A nanobody against a bacterial virulence factor domain-containing protein

The starting design was a 125-residue nanobody that engaged a bacterial virulence factor domain-containing protein through all three CDRs. All structures and binding effects here were inferred by computation rather than observed.

Target sequence: MAHYQVLYWDDIPTQVKAWDEFDEAKVQLDPVFMERVDARAQKEGKIDSASYLGAFKWSDPQEREGEADDVADELKLELEAKYL

Starting nanobody: QVQLQESGGGLVQAGGSLRLSCAASGRTSSLDDMGWFRQAPGKEREFVATIVIFLQIAYYTDSVKGRFTISRDNAKNTVYLQMNSLKPDDTAVYYCAASSYFSSLITDDRDYAYWGQGTQVTVSS

Modelled complex:
């Protein structure tokens, strides 16, 4: 049983963090997601440090069966499939 | 399980330069940001500079902009603080700090889980 959180910029996922009793894992999503963040930040005028950083938010923790590294990899693939 | 070790502090004349180093060891691949705080006698610890690693962006407190430069050597997991045009007001113990859990509150010392022992910087007039 692992827990995980997704780091979003507004509604754009950027990375997954997962942890269990023994380990912690972190994966970055496909680079296109940060390209989308930067494009939207420029379009919306959120280009100063406070506005840009302030839009990053972690999701509430959720649970999933599996080890931390497997859960992180699985979530990365699911999010990429959903949004690419 | 990240350990941080500062070096490079010392005594310098006003207008001089120092370069601080912070070597990280342990589970360094999980780090999201690394930076520097400082504490002068009788004052609260204050933010100086940080690098948000996955953004590859440096942030500075206003009083050091243009004088200090933070940089990172990815291969050595080492962060540097190049301090130029030093002033007596820069006198402080400088602490390296790191986090494995990014937060938009990068200037808040409560967001940093890992800390070095500190290195003294003294700027004489």
């Amino acid at each position: 049983m692992a827990h995980y959180q997704v780091l979003y910029w507004d509604d754009i996922p950027t990375q997954v963090k997962a942890w269990d009793e023994f380990d912690e894992a972190k994966v970055q999503l496909d680079p296109v997601f940060m390209e989308r963040v930067d494009a939207r930040a420029q379009k919306e005028g959120k280009i100063d440090s406070a506005s840009y950083l302030g839009a990053f938010k972690w999701s509430d923790p959720q649970e999933r069966e599996g080890e931390a590294d497997d859960v992180a990899d699985e979530l990365k693939l699911e999010l990429e499939a959903k949004y690419l | 399980q990240v350990q941080l070790q500062e070096s490079g502090g010392g005594l310098v004349q006003a207008g001089g330069s120092l370069r601080l180093s912070c070597a990280a060891s342990g589970r360094t691949s999980s780090l999201d940001d690394m930076g520097w705080f400082r504490q002068a006698p009788g004052k609260e610890r204050e933010f100086v500079a940080t690098i948000v690693i996955f953004l590859q962006i440096a942030y500075y407190t206003d009083s050091v902009k243009g004088r200090f430069t933070i940089s990172r050597d990815n291969a050595k997991n080492t962060v540097y603080l190049q301090m130029n045009s030093l002033k007596p007001d820069d006198t402080a113990v400088y602490y390296c700090a790191a986090s494995s859990y990014f937060s938009s509150l990068i200037t808040d010392d409560r967001d940093y889980a890992y800390w070095g022992q500190g290195t003294q910087v003294t700027v004489s007039s």

Numbering runs sequentially along each chain, without an antibody scheme. CDR1 lay along the target's Asp23, Glu24 and Lys26. In CDR2, Phe54 and Leu55 covered a hydrophobic patch of target Leu7, Met34, Tyr52 and Phe56, while CDR3 reached target Lys17, Leu53, Phe56 and Trp58. Each candidate was compared with the incumbent, the best design up to that point.

1. Mutation p.Leu105Ile changed a CDR3 residue with no steady target contact. The candidate seemed, by prediction, to bind less strongly than the incumbent. It had no reliable pose, and the contacts did not explain the loss.

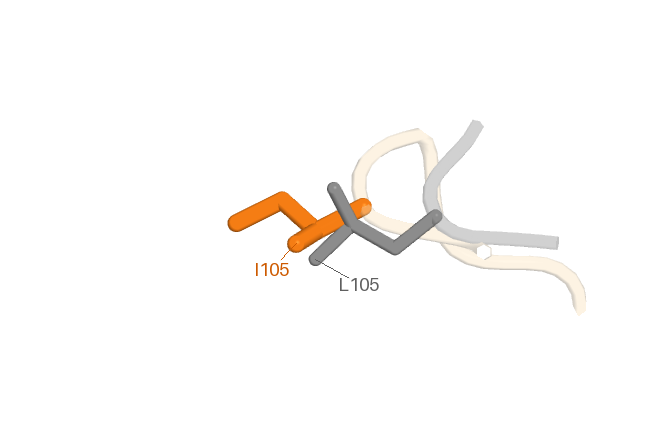
The p.Leu105Ile site, with no target residue near enough to draw; close-ups show old side chains in gray, new ones in orange and target residues in blue. Each close-up shows one of several predicted models, with close polar atoms joined by dashes; a bond that most other predictions lack is treated as absent in the text.

2. In CDR3, p.Ser104Trp replaced a small residue resting on target Leu53. Predicted binding came out far worse. No convincing pose emerged, suggesting that the indole was too large for this spot.

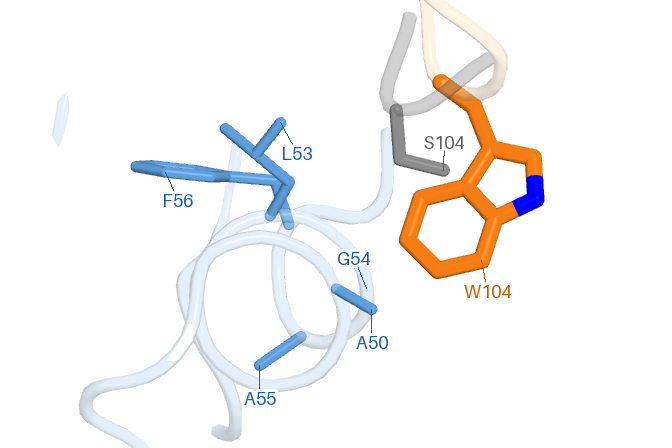
Mutation p.Ser104Trp, overlaid on the earlier pose, near target Leu53, Gly54 and Phe56.

3. Mutation p.Ser104Asn put an amide at the same contact with target Leu53. All told, the candidate was expected to bind more weakly. Asn104 hydrogen-bonded to the backbone of target Gly54 and Phe56, but binder Arg27 lost its salt bridge to target Asp23. Even modest growth here may have displaced the nanobody.

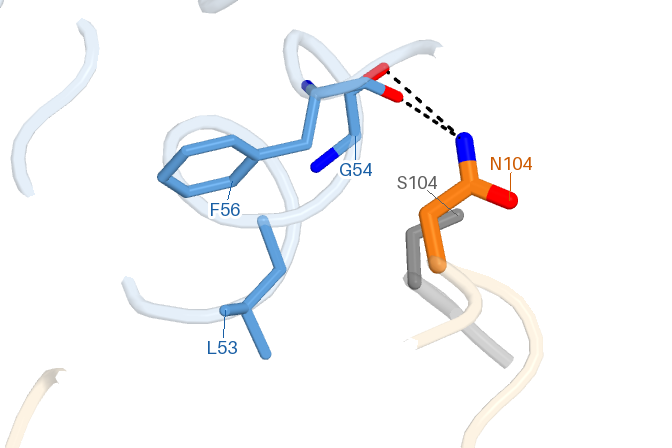
Mutation p.Ser104Asn beside target Leu53, Gly54 and Phe56.

4. This candidate combined p.Phe102Tyr and p.Ile106Pro in CDR3. Both original residues touched target Leu53, and Phe102 also met Phe56 and made a backbone hydrogen bond to Trp58. In silico, the pair looked like a downgrade, and its placement was uncertain. A buried hydroxyl or a proline-constrained loop could have been responsible.

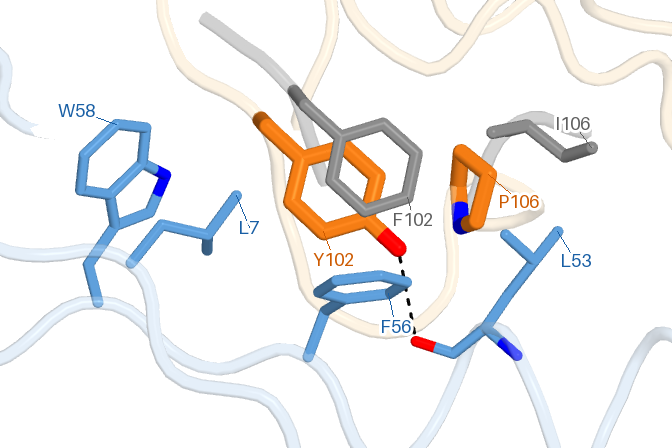
Mutations p.Phe102Tyr and p.Ile106Pro with target Leu7, Leu53, Phe56 and Trp58.

5. Mutation p.Ser100Gln lengthened a CDR3 residue that made a backbone hydrogen bond to target Lys17. The modelled grip loosened. That bond moved to target Lys26, and binder Tyr101 exchanged target Gln5 for Glu24 and Lys26. CDR1 lost its Arg27 salt bridge and Leu31 backbone bond, which perhaps outweighed the gains.

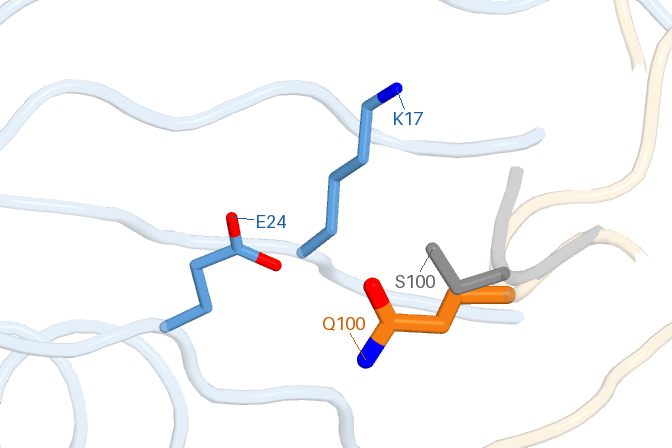
Mutation p.Ser100Gln near target Lys17 and Glu24.

6. With p.Ser104Phe, a phenyl ring replaced the serine against target Leu53. This amounted to a large downgrade in predicted binding. As with tryptophan, no dependable pose was found, again pointing to limited room.

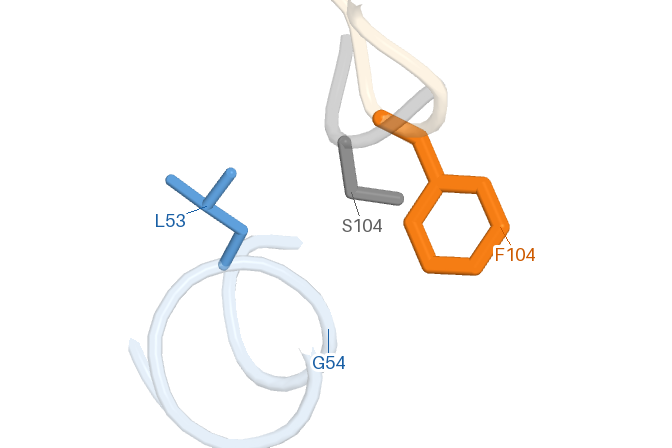
Mutation p.Ser104Phe, overlaid on the earlier pose, beside target Leu53 and Gly54.

7. In CDR2, p.Phe54Met replaced the ring lying on target Leu7 and Phe56. The candidate appeared to bind far less strongly in the model and could not be placed with confidence. Methionine was hydrophobic too, but probably a poor substitute for a flat, rigid ring.

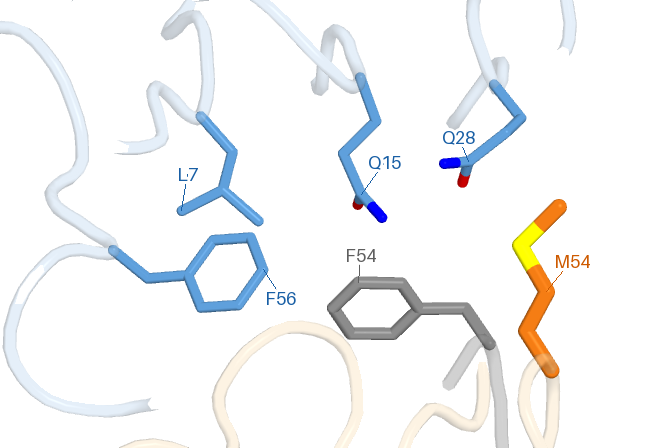
Mutation p.Phe54Met, overlaid on the earlier pose, among target Leu7, Gln15, Gln28 and Phe56.

8. Mutation p.Ser30Tyr enlarged a CDR1 residue whose contact was a backbone hydrogen bond to target Lys26. Predicted binding came out better, and this became the incumbent. Tyr30 lay against target Lys17, Glu24 and Ala25, with a backbone bond to Lys17. Binder Arg27 gained a bond to the target's Phe22 backbone, while binder Tyr101 lost its bond to Gln5. The ring likely helped by covering strand surface beyond serine's reach.

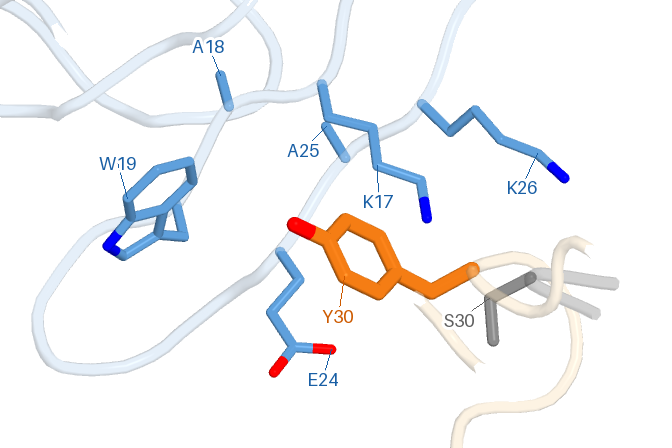
Mutation p.Ser30Tyr near target Lys17, Glu24, Ala25 and Lys26.

9. Mutation p.Asp32Leu removed the CDR1 carboxylate that formed salt bridges with target Lys17 and Lys26. Overall, computed binding was much weaker, with no trustworthy pose. Leucine was similar in size but presumably left both lysines without their countercharge.

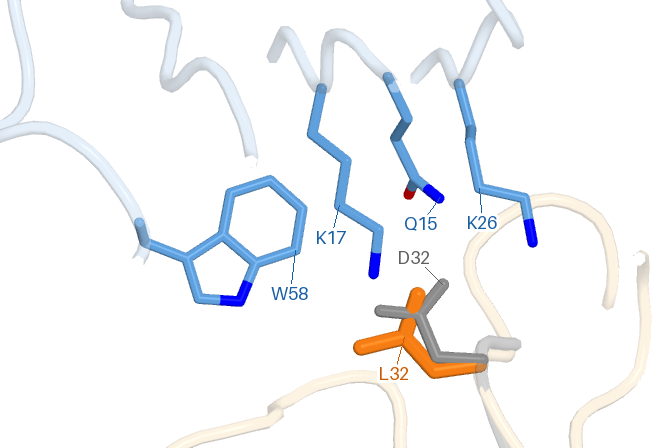
Mutation p.Asp32Leu, overlaid on the earlier pose, near target Gln15, Lys17, Lys26 and Trp58.

10. Mutations p.Leu55Ala and p.Ile57Tyr came together in CDR2. Leu55 had contacted target Met34, Tyr52 and Phe56, whereas Ile57 had no lasting partner. The computation indicated an upgrade, and both were carried forward. Ala55 only grazed leucine's former partners, while Tyr57 settled against target Ser49, Tyr52 and Leu53. Binder Tyr30 also shifted from target Lys17 toward Lys26. The new helix contact plausibly helped, but neither mutation was tested alone.

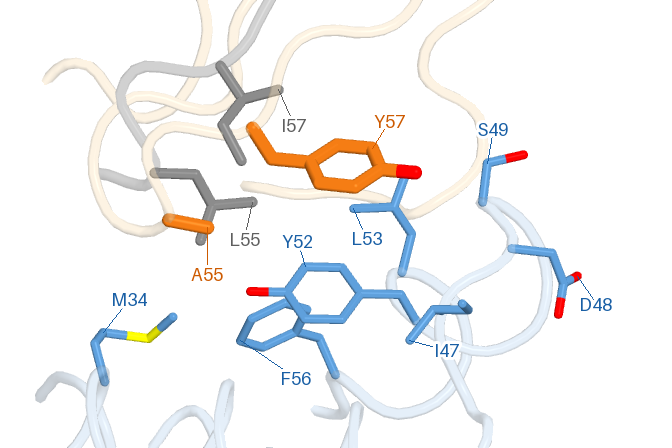
Mutations p.Leu55Ala and p.Ile57Tyr with target Met34, Ser49, Tyr52, Leu53 and Phe56.

11. This candidate paired p.Arg27Gln in CDR1 with p.Tyr59Asp in CDR2. Arg27 had formed a salt bridge with target Asp23, and Tyr59 had rested on target Ser49. The predicted hold was far looser. Neither replacement kept a steady contact, although binder Val52 and Leu105 took over from Ile106 at target Leu53. Losing the charge pair, the ring or both could explain the drop.

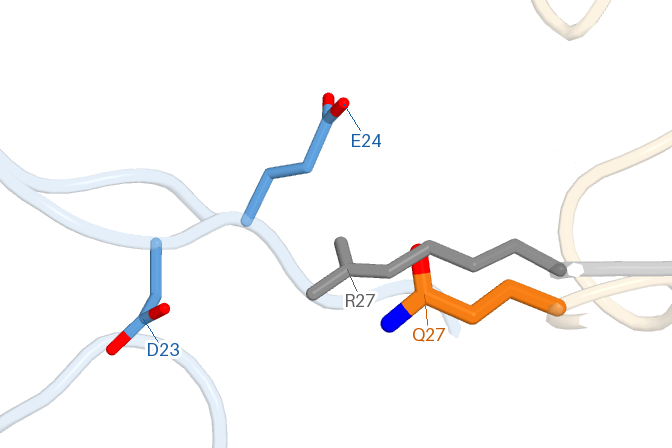
Mutation p.Arg27Gln near target Asp23 and Glu24.

12. Mutation p.Phe54Ala cut the ring on target Leu7 and Phe56 down to a methyl group. It was a major setback for modelled binding, and the pose was unresolved. Together with the methionine result, this suggested that the patch needed the ring's size and shape.

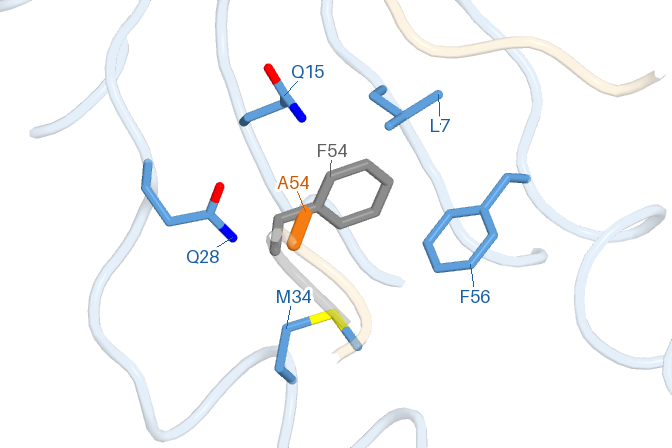
Mutation p.Phe54Ala, overlaid on the earlier pose, among target Leu7, Gln28, Met34 and Phe56.

13. In CDR3, p.Tyr101Asn replaced a ring packed against target Lys17 and Trp58. The candidate seemed likely to bind more strongly, according to the prediction, and became the incumbent. Asn101 hydrogen-bonded to target Lys17, though binder Tyr30 lost a bond to the target's Glu24 backbone and binder Phe102 left Leu53. A compact amide may have suited the lysine better than a bulky ring.

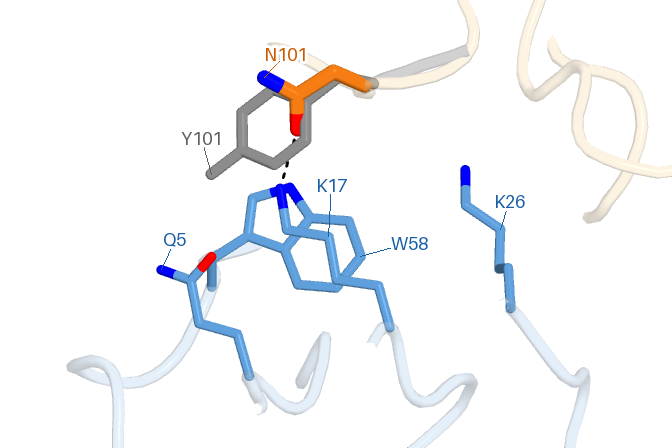
Mutation p.Tyr101Asn near target Gln5, Lys17, Lys26 and Trp58.

14. Mutation p.Ser104Gly removed the side chain that met target Leu53. Computed binding improved, and the glycine was kept. It scarcely brushed Leu53, but binder Phe54 gained target Gln28 and Met34, and binder Tyr57 bonded to the target's Ile47 backbone. Binder Asp32 and Ile106 lost contact with target Gln15 and Leu53, respectively. Since every larger replacement had fared worse, the extra room or flexibility probably let CDR2 seat more closely.

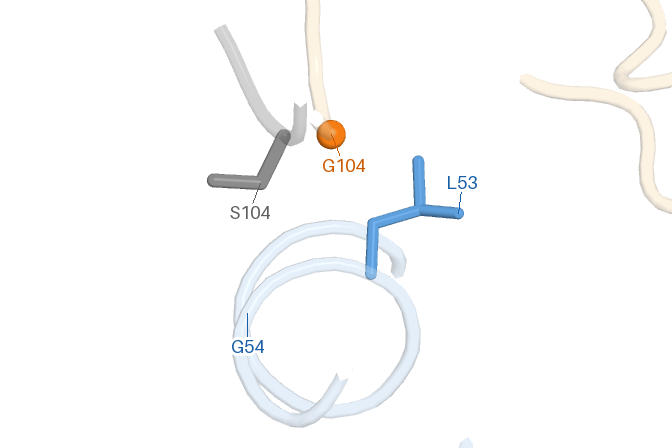
Mutation p.Ser104Gly beside target Leu53 and Gly54.

15. Mutations p.Tyr30His and p.Leu105Gly altered CDR1 and CDR3 together. Tyr30 had covered target Ala25 and Lys26, and Leu105 by now touched target Leu53. On balance, much weaker binding was predicted. His30 kept the backbone bond to Lys26 but packed against Glu24 instead, Gly105 had no stable contact, and CDR2 lost its recent gains. Reduced packing was a plausible cause, though it could not be assigned to either site.

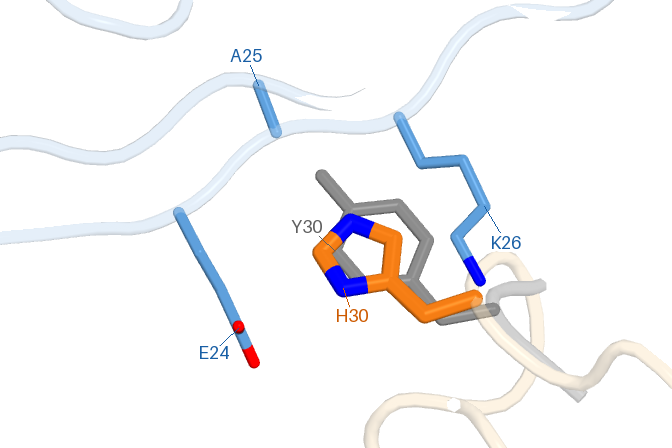
Mutation p.Tyr30His beside target Glu24, Ala25 and Lys26.

16. Mutation p.Tyr57Phe removed the hydroxyl from a CDR2 residue that hydrogen-bonded to the backbone of target Ile47 and Ser49 and packed against Ser49, Tyr52 and Leu53. In silico, this looked like a step down. Phe57 kept the packing but lost the hydrogen bonds, implying that the hydroxyl helped anchor the loop.

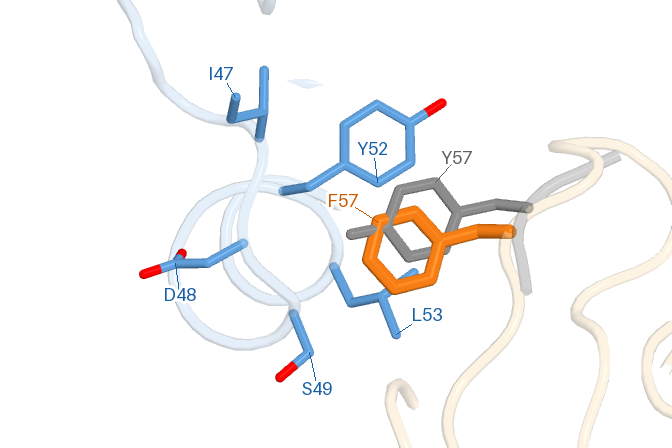
Mutation p.Tyr57Phe with target Ile47, Ser49, Tyr52 and Leu53.

17. Mutation p.Tyr57Ser kept a hydroxyl but removed the ring spanning target Ser49, Tyr52 and Leu53. The expected grip was far weaker. Ser57 touched only Tyr52, and a new backbone bond from binder Ala58 to target Ser49 evidently did not compensate. The ring seemed necessary both to cover the helix and to carry the hydroxyl within reach of the target's backbone.

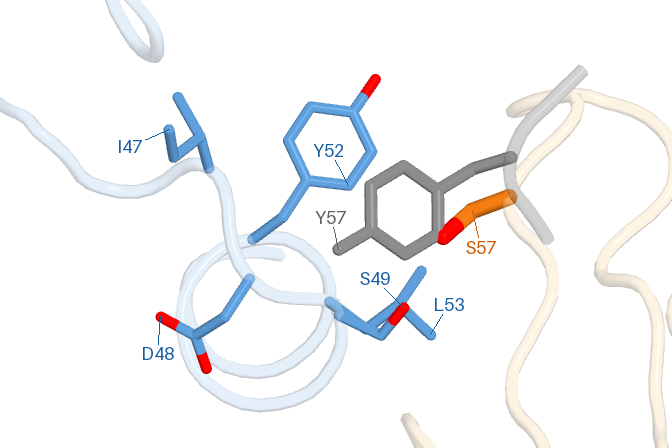
Mutation p.Tyr57Ser with target Ile47, Ser49, Tyr52 and Leu53.

The best design was candidate 14, carrying p.Ser30Tyr, p.Leu55Ala, p.Ile57Tyr, p.Tyr101Asn and p.Ser104Gly. It was predicted to bind far better than the starting nanobody, with a confidently modelled interface.

Final nanobody: QVQLQESGGGLVQAGGSLRLSCAASGRTSYLDDMGWFRQAPGKEREFVATIVIFAQYAYYTDSVKGRFTISRDNAKNTVYLQMNSLKPDDTAVYYCAASSNFSGLITDDRDYAYWGQGTQVTVSS

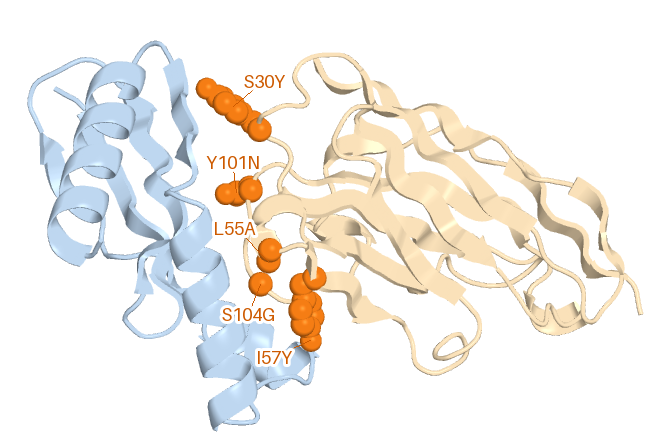
The whole final complex, with the target pale blue, the binder pale orange and side chains that differ from the start as orange spheres.

On the target's hydrophobic face, the predictions favored aromatic binder residues: Phe54 over Leu7, Met34 and Phe56, and Tyr57 along Ser49, Tyr52 and Leu53 with its hydroxyl bonded to backbone. Along the target's charged strands, they favored binder Asp32 opposite Lys26, Asn101 at Lys17 and Tyr30 over Ala25 and Lys26. Binder position 104 did best as glycine, and serine was preferred to glutamine at 100.

Binder Arg27, paired with target Asp23, also looked worth keeping, as did Tyr59, Phe102 and Leu105 on the hydrophobic face, although these contacts were probed only in double mutants. Alanine at 55 was tolerated alongside Tyr57. The predictions argued against adding bulk at 104, making 32 hydrophobic, replacing the ring at 54, or stripping either the ring or the hydroxyl from 57.